Designing a nanobody against a plasmid stabilization protein

The target is a plasmid stabilization protein from Cytophagales, possibly a single domain of it: MKIQSHGSFERDLKKLPDAVLDEIEKIYVAIEEAQSLNDLTYSVRKMEGNKKLKAFRLRLGENSDYRIGFYLEGDTVVLSRILNRKDIYKKFPPKK

The starting nanobody, numbered sequentially along its chain, is: QVQLVESGGGSVQAGGSLRLSCAASGSVSRLRIMGWFRQAPGKEREGVAALLKRFEVPYYADSVKGRFTVSLDNAKNTVYLQMNSLKPEDTALYYCAADDRYRNGNPLSNDKDYWGQGTQVTVSA

Folding the sequences together gives this model.
């Protein structure tokens, strides 16, 4: 699948420890190699929110406290947020 | 065992543009950061612009935001610096630099693992 990122995702990345960036790098490779979300070995959950856009949450690693919030637009994964578990539920998807 | 080769330096009048290139070779798969630093005579070397290589996320010094653009050709392992609206204060020796590590979110730090020899940029009034 193709990858795009929002400015919000890029701002979130700038706050992360090096080890978390290394984990996200593995997720980029996995997304690029996958043909659909079902090909991913990560835990992916659909989120309630904007019914027009399909919003999802991905857990980094098996016991990671970090989550990627993203949208699926055709064959493109649009990365929106990378936050800890508590913050991703509060901040993603954006209200309205 | 990473070599960095800069090119594209030169002389230009204020308001002009230049594009710098930096080709990386050797063990390039481990690189996490590629970027540009500069040192003017009598001043400390400072970070100008850098990318998180995988994510292509740019960082800019405040003095160059809106004027300079850093970009990457991953297939060629080449980072570019497009410099627009050049000022005499931009005159410096410009270095390419790269890291095997993310720097706790500070890609513009001077403690890079690999350095090029530099290319001169001179901006006349």
């Amino acid at each position: 699948m193709k990858i795009q990122s929002h400015g919000s995702f890029e701002r979130d990345l700038k706050k992360l420890p090096d080890a978390v960036l290394d984990e996200i790098e593995k997720i980029y490779v996995a997304i690029e190699e996958a043909q659909s979300l079902n090909d991913l070995t990560y835990s992916v959950r659909k989120m309630e929110g904007n019914k027009k856009l399909k919003a999802f949450r991905l857990r980094l690693g098996e016991n990671s406290d970090y989550r990627i919030g993203f949208y699926l637009e055709g064959d493109t994964v649009v990365l929106s947020r990378i936050l800890n578990r508590k913050d991703i539920y509060k901040k993603f998807p954006p209200k309205k | 065992q990473v070599q960095l080769v800069e090119s594209g330096g030169g002389s230009v009048q204020a308001g002009g543009s230049l594009r710098l290139s930096c080709a990386a070779s050797g063990s390039v798969s481990r690189l996490r950061i590629m970027g540009w630093f500069r040192q003017a005579p009598g001043k400390e070397r400072e970070g100008v612009a850098a990318l998180l290589k995988r994510f292509e996320v740019p960082y800019y010094a405040d003095s160059v935001k809106g004027r300079f653009t850093v970009s990457l050709d991953n297939a060629k392992n080449t980072v570019y610096l497009q410099m627009n609206s050049l000022k005499p204060e931009d005159t410096a020796l410009y270095y390419c630099a790269a890291d095997d590590r993310y720097r706790n979110g500070n890609p513009l730090s001077n403690d890079k693992d690999y350095w090029g020899q530099g290319t001169q940029v001179t901006v006349s009034a």

All structures and binding outcomes here come from prediction, not measurement.

In the first round, the starting design is the reference. If it is edited by Arg54Val and Glu56Gly, it is predicted to bind far less strongly. In CDR2, Arg54 lies against target Glu25 and Tyr28 and forms salt bridges with Glu25 and Glu32, while binder Glu56 makes no lasting contact. The variant has no reliable pose, perhaps because valine is too short to cover that surface.

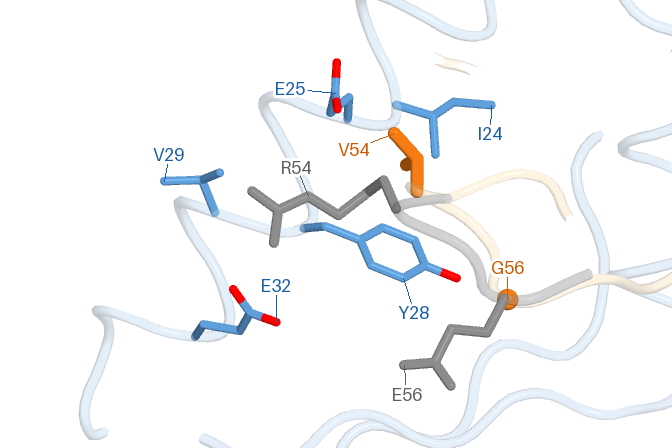
Arg54Val and Glu56Gly on the reference pose near target Glu25, Tyr28 and Glu32, with old side chains gray, new ones orange and target residues blue. Only one of the repeated predictions is pictured each time, with dashes for its possible hydrogen bonds; the discussion ignores those that don't recur across predictions.

Per the model, Arg32Thr with Tyr102Lys severely impairs recognition. Arg32 in CDR1 pairs with target Asp22 and Glu25, and Tyr102 in CDR3 rests on target Asp18, Leu21 and Asp22. The swaps remove a well-placed charge and an aromatic ring, and either loss could explain why no clear complex emerges.

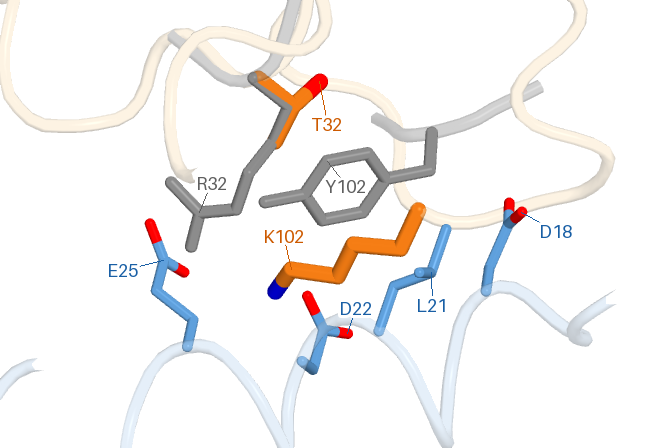
Tyr102Lys and Arg32Thr on the reference pose, with target Asp18, Leu21, Asp22 and Glu25.

Swapped into the reference, Arg54Ile and Asn110Leu greatly weaken predicted binding, leaving the pose uncertain. Asn110 in CDR3 has no stable contact to lose, so suspicion falls on position 54. Isoleucine, like valine, branches near the backbone and may fit poorly against target Tyr28.

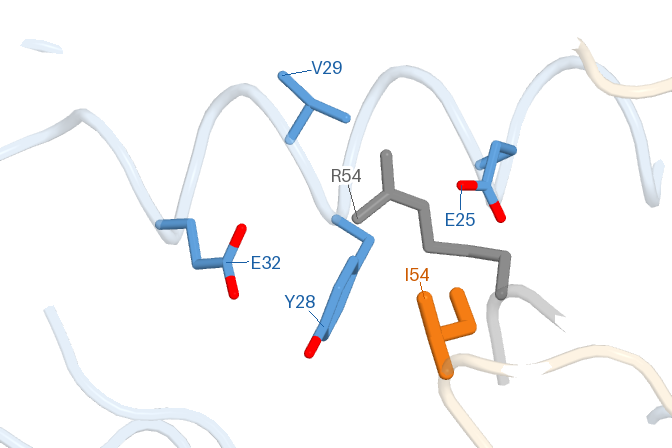
Arg54Ile beside target Glu25, Tyr28 and Glu32.

As for Phe55Tyr with Tyr59Asp, this CDR2 variant is expected to bind far more loosely and has no dependable pose. Phe55 nestles among target Leu13, Leu21, Ile24, Glu25 and Tyr28, a largely hydrophobic patch where an added hydroxyl could be costly. Replacing Tyr59 also removes a ring that leans on target Lys14.

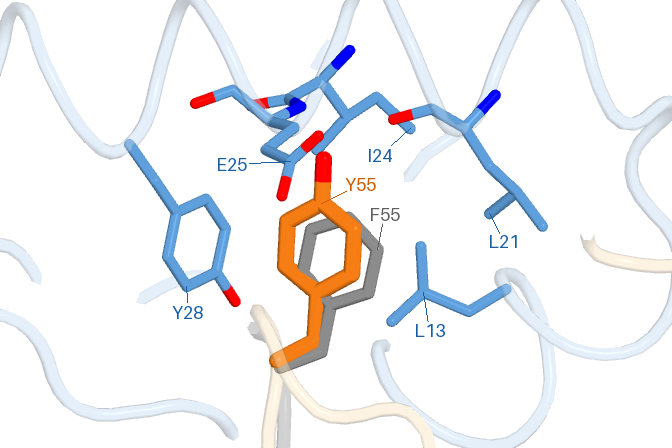
Phe55Tyr on the reference pose, among target Leu13, Leu21, Ile24, Glu25 and Tyr28.

Introduce Pro58Lys and Gly105Tyr, and you get an improvement in predicted binding. Position 58 in CDR2 keeps its backbone hydrogen bond to target Lys14. In CDR3, Gly105 only grazes target Asp18, whereas tyrosine hydrogen-bonds to the backbone of Lys15 and covers Leu16 and Pro17. Binder Val57 also gains contact with target Leu13, and Tyr102 with target Glu25. The new ring is the likelier contributor, though neither swap is tested alone. This design becomes the reference.

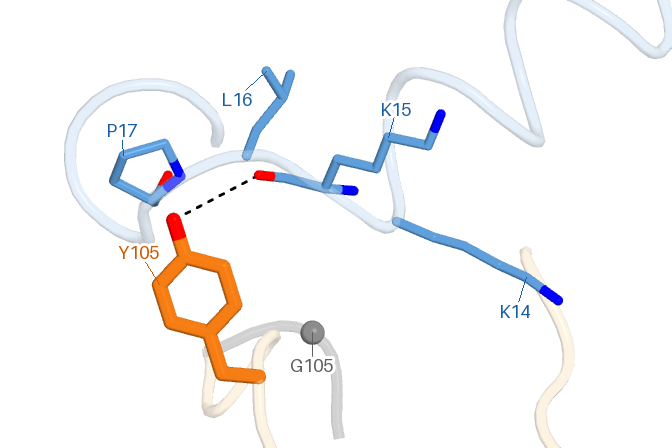
Gly105Tyr beside target Lys14, Lys15, Leu16 and Pro17.

With Phe55Ile and Arg103Ala, the binder is predicted to hold the target far less strongly, and it cannot be placed with confidence. Arg103 in CDR3 merely brushes target Asp18, so the larger loss is probably the ring at 55. Isoleucine is hydrophobic too, but smaller and differently shaped.

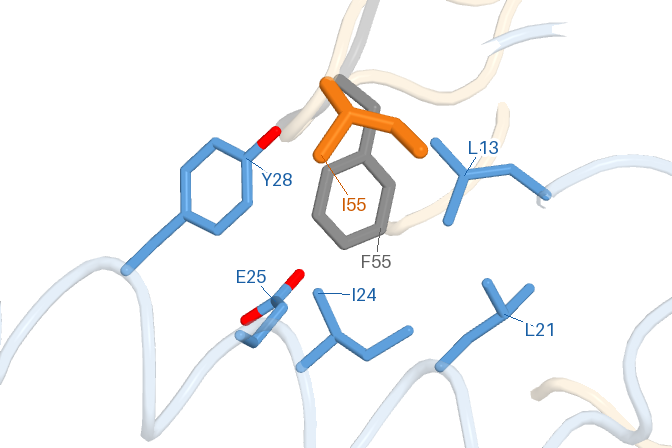
Phe55Ile on the reference pose, among target Leu13, Leu21, Ile24 and Tyr28.

According to the model, Phe55Tyr with Val57Ile badly impairs recognition. The nanobody adopts a different pose, with Tyr55 out of the hydrophobic patch and against target Glu25, Lys26 and Val29. Val57 sits on target Glu10, Leu13 and Lys14, but Ile57 only skims Val29. Even conservative swaps can disturb a close fit.

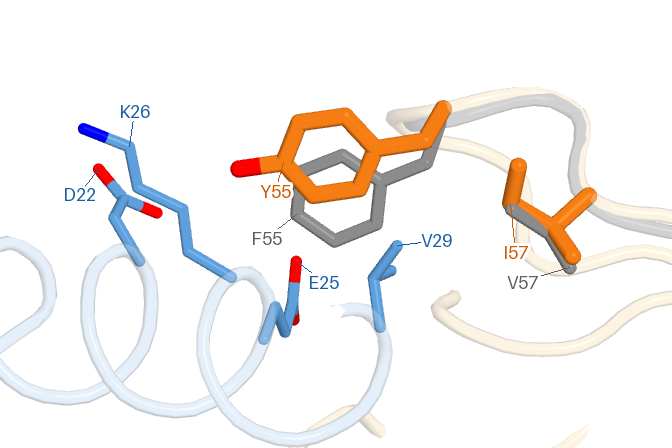
Phe55Tyr and Val57Ile, with the old binder laid onto the new pose, near target Glu25, Lys26 and Val29.

Placed in the reference, Leu52Ile and Val57Pro sharply reduce predicted binding, and no convincing pose remains. Leu52 in CDR2 hardly reaches target Leu21. Proline at 57 replaces a contacting side chain and constrains the backbone, which could distort the loop that presents Phe55.

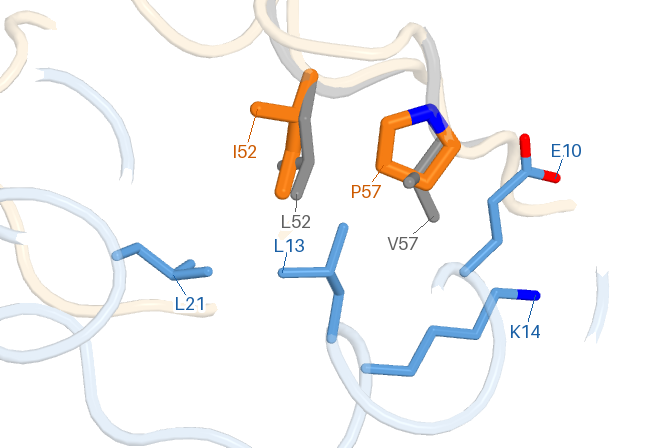
Val57Pro and Leu52Ile on the reference pose, with target Glu10, Leu13, Lys14 and Leu21.

For Arg32Leu with Tyr102Trp, the prediction is much looser binding, without a settled pose. Leucine cannot reproduce the salt bridge from Arg32 to target Glu25. Tyr102 now hydrogen-bonds to that same glutamate, and the bulkier tryptophan lacks its hydroxyl.

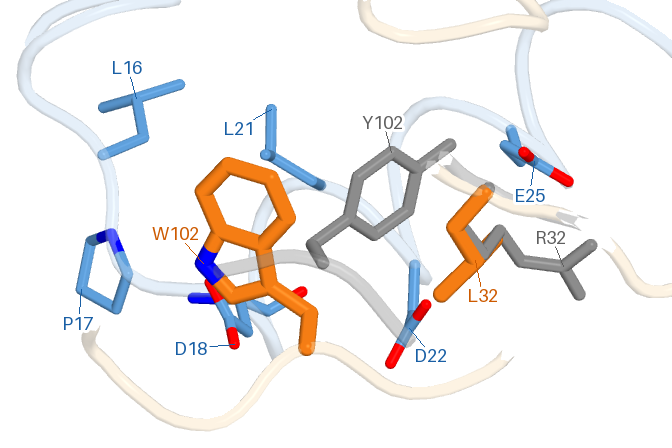
Tyr102Trp and Arg32Leu on the reference pose, with target Asp18, Leu21, Asp22 and Glu25.

Introduce Arg54Phe and Arg103Asn, and predicted binding improves. Phe54 gives up the salt bridge to target Glu32 but still lies against Glu25 and Tyr28, suggesting that a broad, flat side chain can serve here without a charge. Asn103 and Tyr102 gain backbone hydrogen bonds to target Asp18, and Arg32 regains its pairing with target Asp22, although Tyr102 loses some packing. The credit cannot be divided, and both swaps enter the reference.

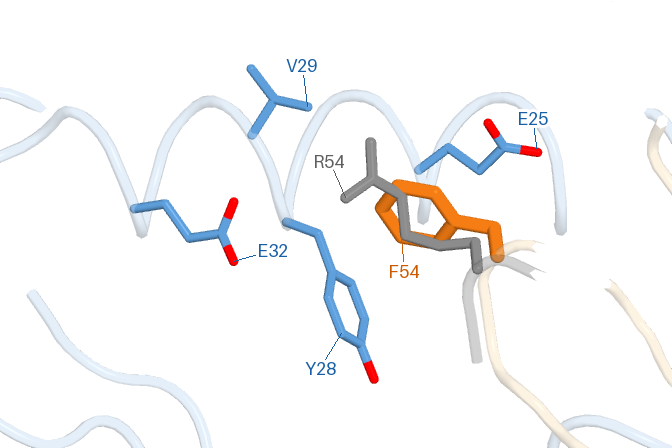
Arg54Phe beside target Glu25, Tyr28 and Glu32.

If the reference takes Phe54Pro and Phe55Leu, it is expected to bind far less strongly. Both rings that meet target Tyr28 disappear, and the model finds no trustworthy pose. Proline may bend CDR2, while leucine probably fills the hydrophobic patch less completely.

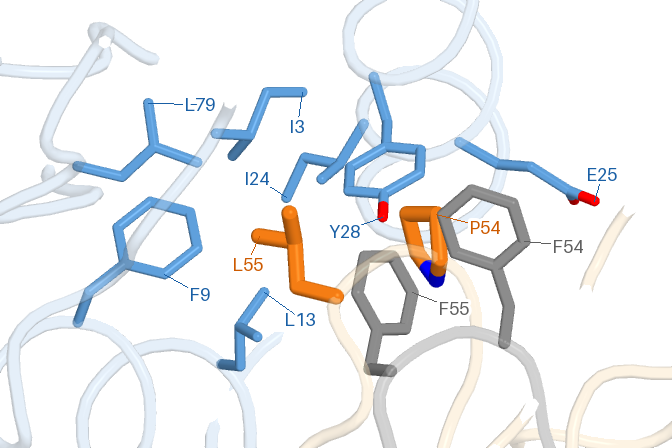
Phe55Leu and Phe54Pro, with target Leu13, Ile24, Glu25 and Tyr28.

Per the model, Phe54Gln with Phe55Tyr greatly impairs recognition, leaving the complex unresolved. Glutamine offers target Tyr28 a smaller, more polar surface. Tyr55 has now fared badly alongside three different swaps, which strengthens the case that its hydroxyl does not suit the patch.

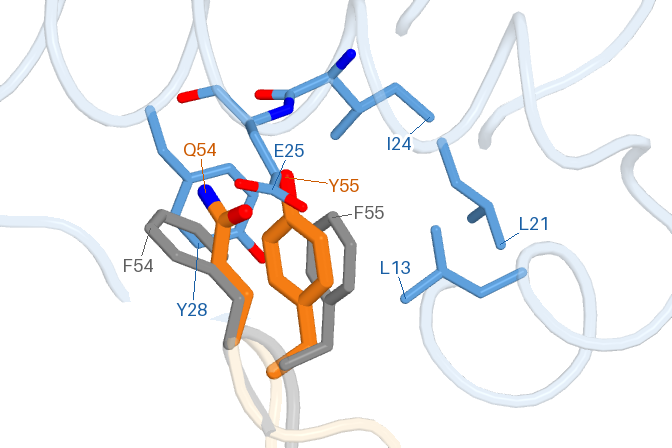
Phe55Tyr and Phe54Gln on the reference pose, with target Leu13, Leu21, Glu25 and Tyr28.

Swapped in together, Phe55Met and Tyr102Gly cause a large drop in predicted binding. The pose shifts, and Met55 meets target Phe9, Leu13 and Tyr28 while losing Leu21, Ile24 and Glu25. Gly102 retains none of the tyrosine's contacts, and nearby Asn104 loses its hydrogen bonds to the backbone of target Leu13, Lys14 and Leu16. The two rings may help hold their loops in place.

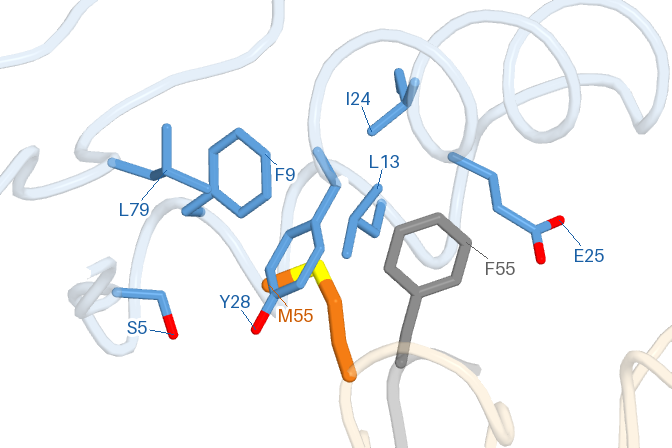
Phe55Met among target Phe9, Leu13, Ile24 and Tyr28.

With Phe54Met and Tyr59Asp, the modelled binding is far looser. Met54 still touches target Glu25 and Tyr28, Asp59 forms a salt bridge with target Lys14, and CDR3 picks up contacts. However, binder Val57 and Lys58 lose their hold on that lysine, and Tyr102 loses its backbone bond to target Asp18. These trades do not fully explain so large a drop, but they show that a new salt bridge need not mean a better design.

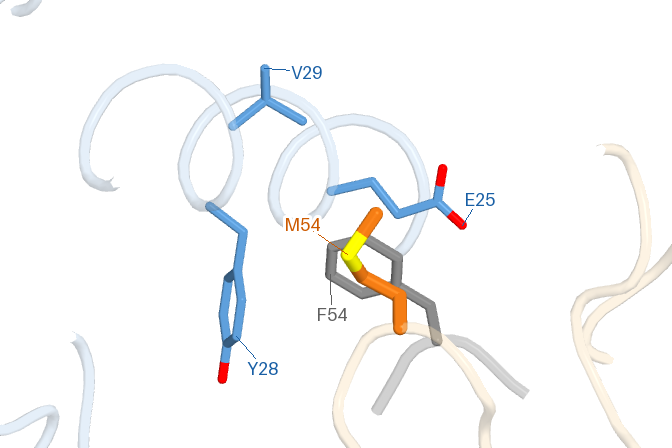
Phe54Met beside target Glu25, Tyr28 and Val29.

Introduce Arg32Asn and Lys58Ala, and the result is a steep decline in predicted binding, with no reliable pose. Position 58 bonds to target Lys14 through its backbone, which alanine could also do. The likelier cause is the loss of positive charge facing target Asp22 and Glu25.

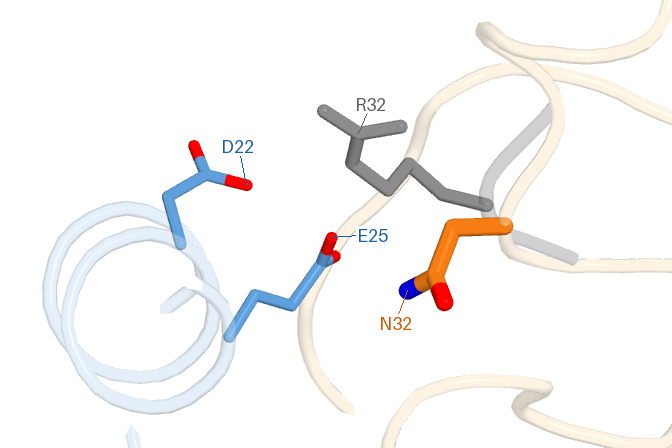
Arg32Asn on the reference pose, facing target Asp22 and Glu25.

If the reference is edited by Arg32Lys and Leu52Met, it is predicted to bind more strongly. Lysine preserves the salt bridges to target Asp22 and Glu25, and the longer methionine settles against target Leu21, which leucine scarcely reaches. Binder Tyr105 loses contact with target Leu16. Better packing with the charge intact plausibly explains the gain, and both swaps are carried forward.

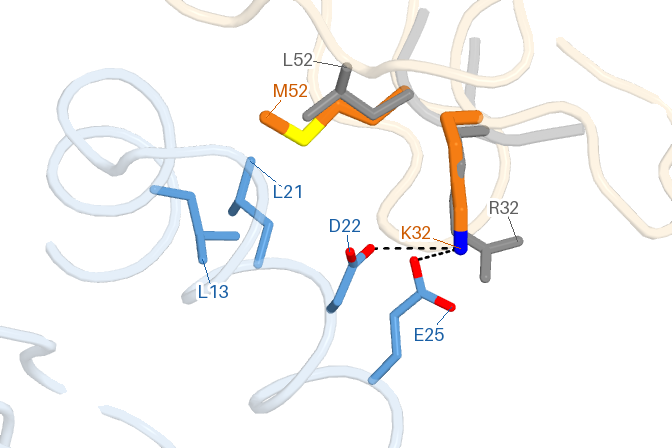
Arg32Lys and Leu52Met, with target Leu21, Asp22 and Glu25.

According to the model, Val57Leu with Asp99Arg impairs recognition. Leu57 keeps contact with target Glu10 but exchanges Lys14 for Leu13. Position 99 in CDR3 makes no lasting contact either way, though reversing its charge could affect the loop. Tyr102 gains packing on target Glu25 and loses its backbone bond to target Asp18. The reference stays unchanged.

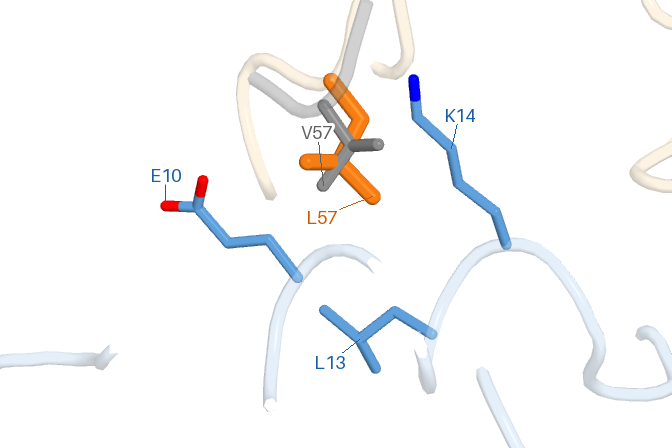
Val57Leu beside target Glu10, Leu13 and Lys14.

The best design carries Arg32Lys, Leu52Met, Arg54Phe, Pro58Lys, Arg103Asn and Gly105Tyr. It has a confidently modelled interface and is predicted to bind far better than the start.

Its sequence is: QVQLVESGGGSVQAGGSLRLSCAASGSVSRLKIMGWFRQAPGKEREGVAALMKFFEVKYYADSVKGRFTVSLDNAKNTVYLQMNSLKPEDTALYYCAADDRYNNYNPLSNDKDYWGQGTQVTVSA

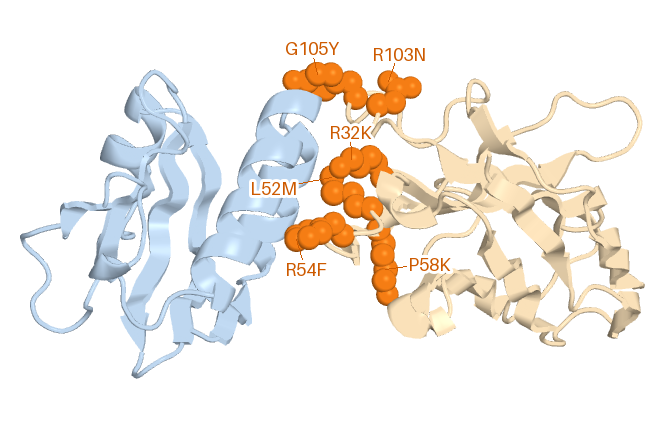
The final complex, with the target pale blue, the binder pale orange and side chains that differ from the start as orange spheres.

Against this mostly helical site, the predictions favor Phe55 in the patch around target Leu13, Leu21 and Ile24, flanked by Phe54 on target Tyr28 and Met52 on target Leu21. Binder position 32 should offer a positive charge to target Asp22 and Glu25, while Val57, the backbone at 58 and Tyr59 hold target Lys14. In CDR3, they favor Tyr102 across target Asp18, Leu21 and Glu25, Asn103 and Asn104 hydrogen-bonding around target Leu13 to Asp18, and Tyr105 over target Pro17.

Because every swap came paired, these preferences are inferences. The predictions argue against replacing Phe55 or Tyr102, even with similar residues, and against a neutral residue at 32, an aliphatic residue or glutamine at 54, a larger side chain or proline at 57, and aspartate at 59.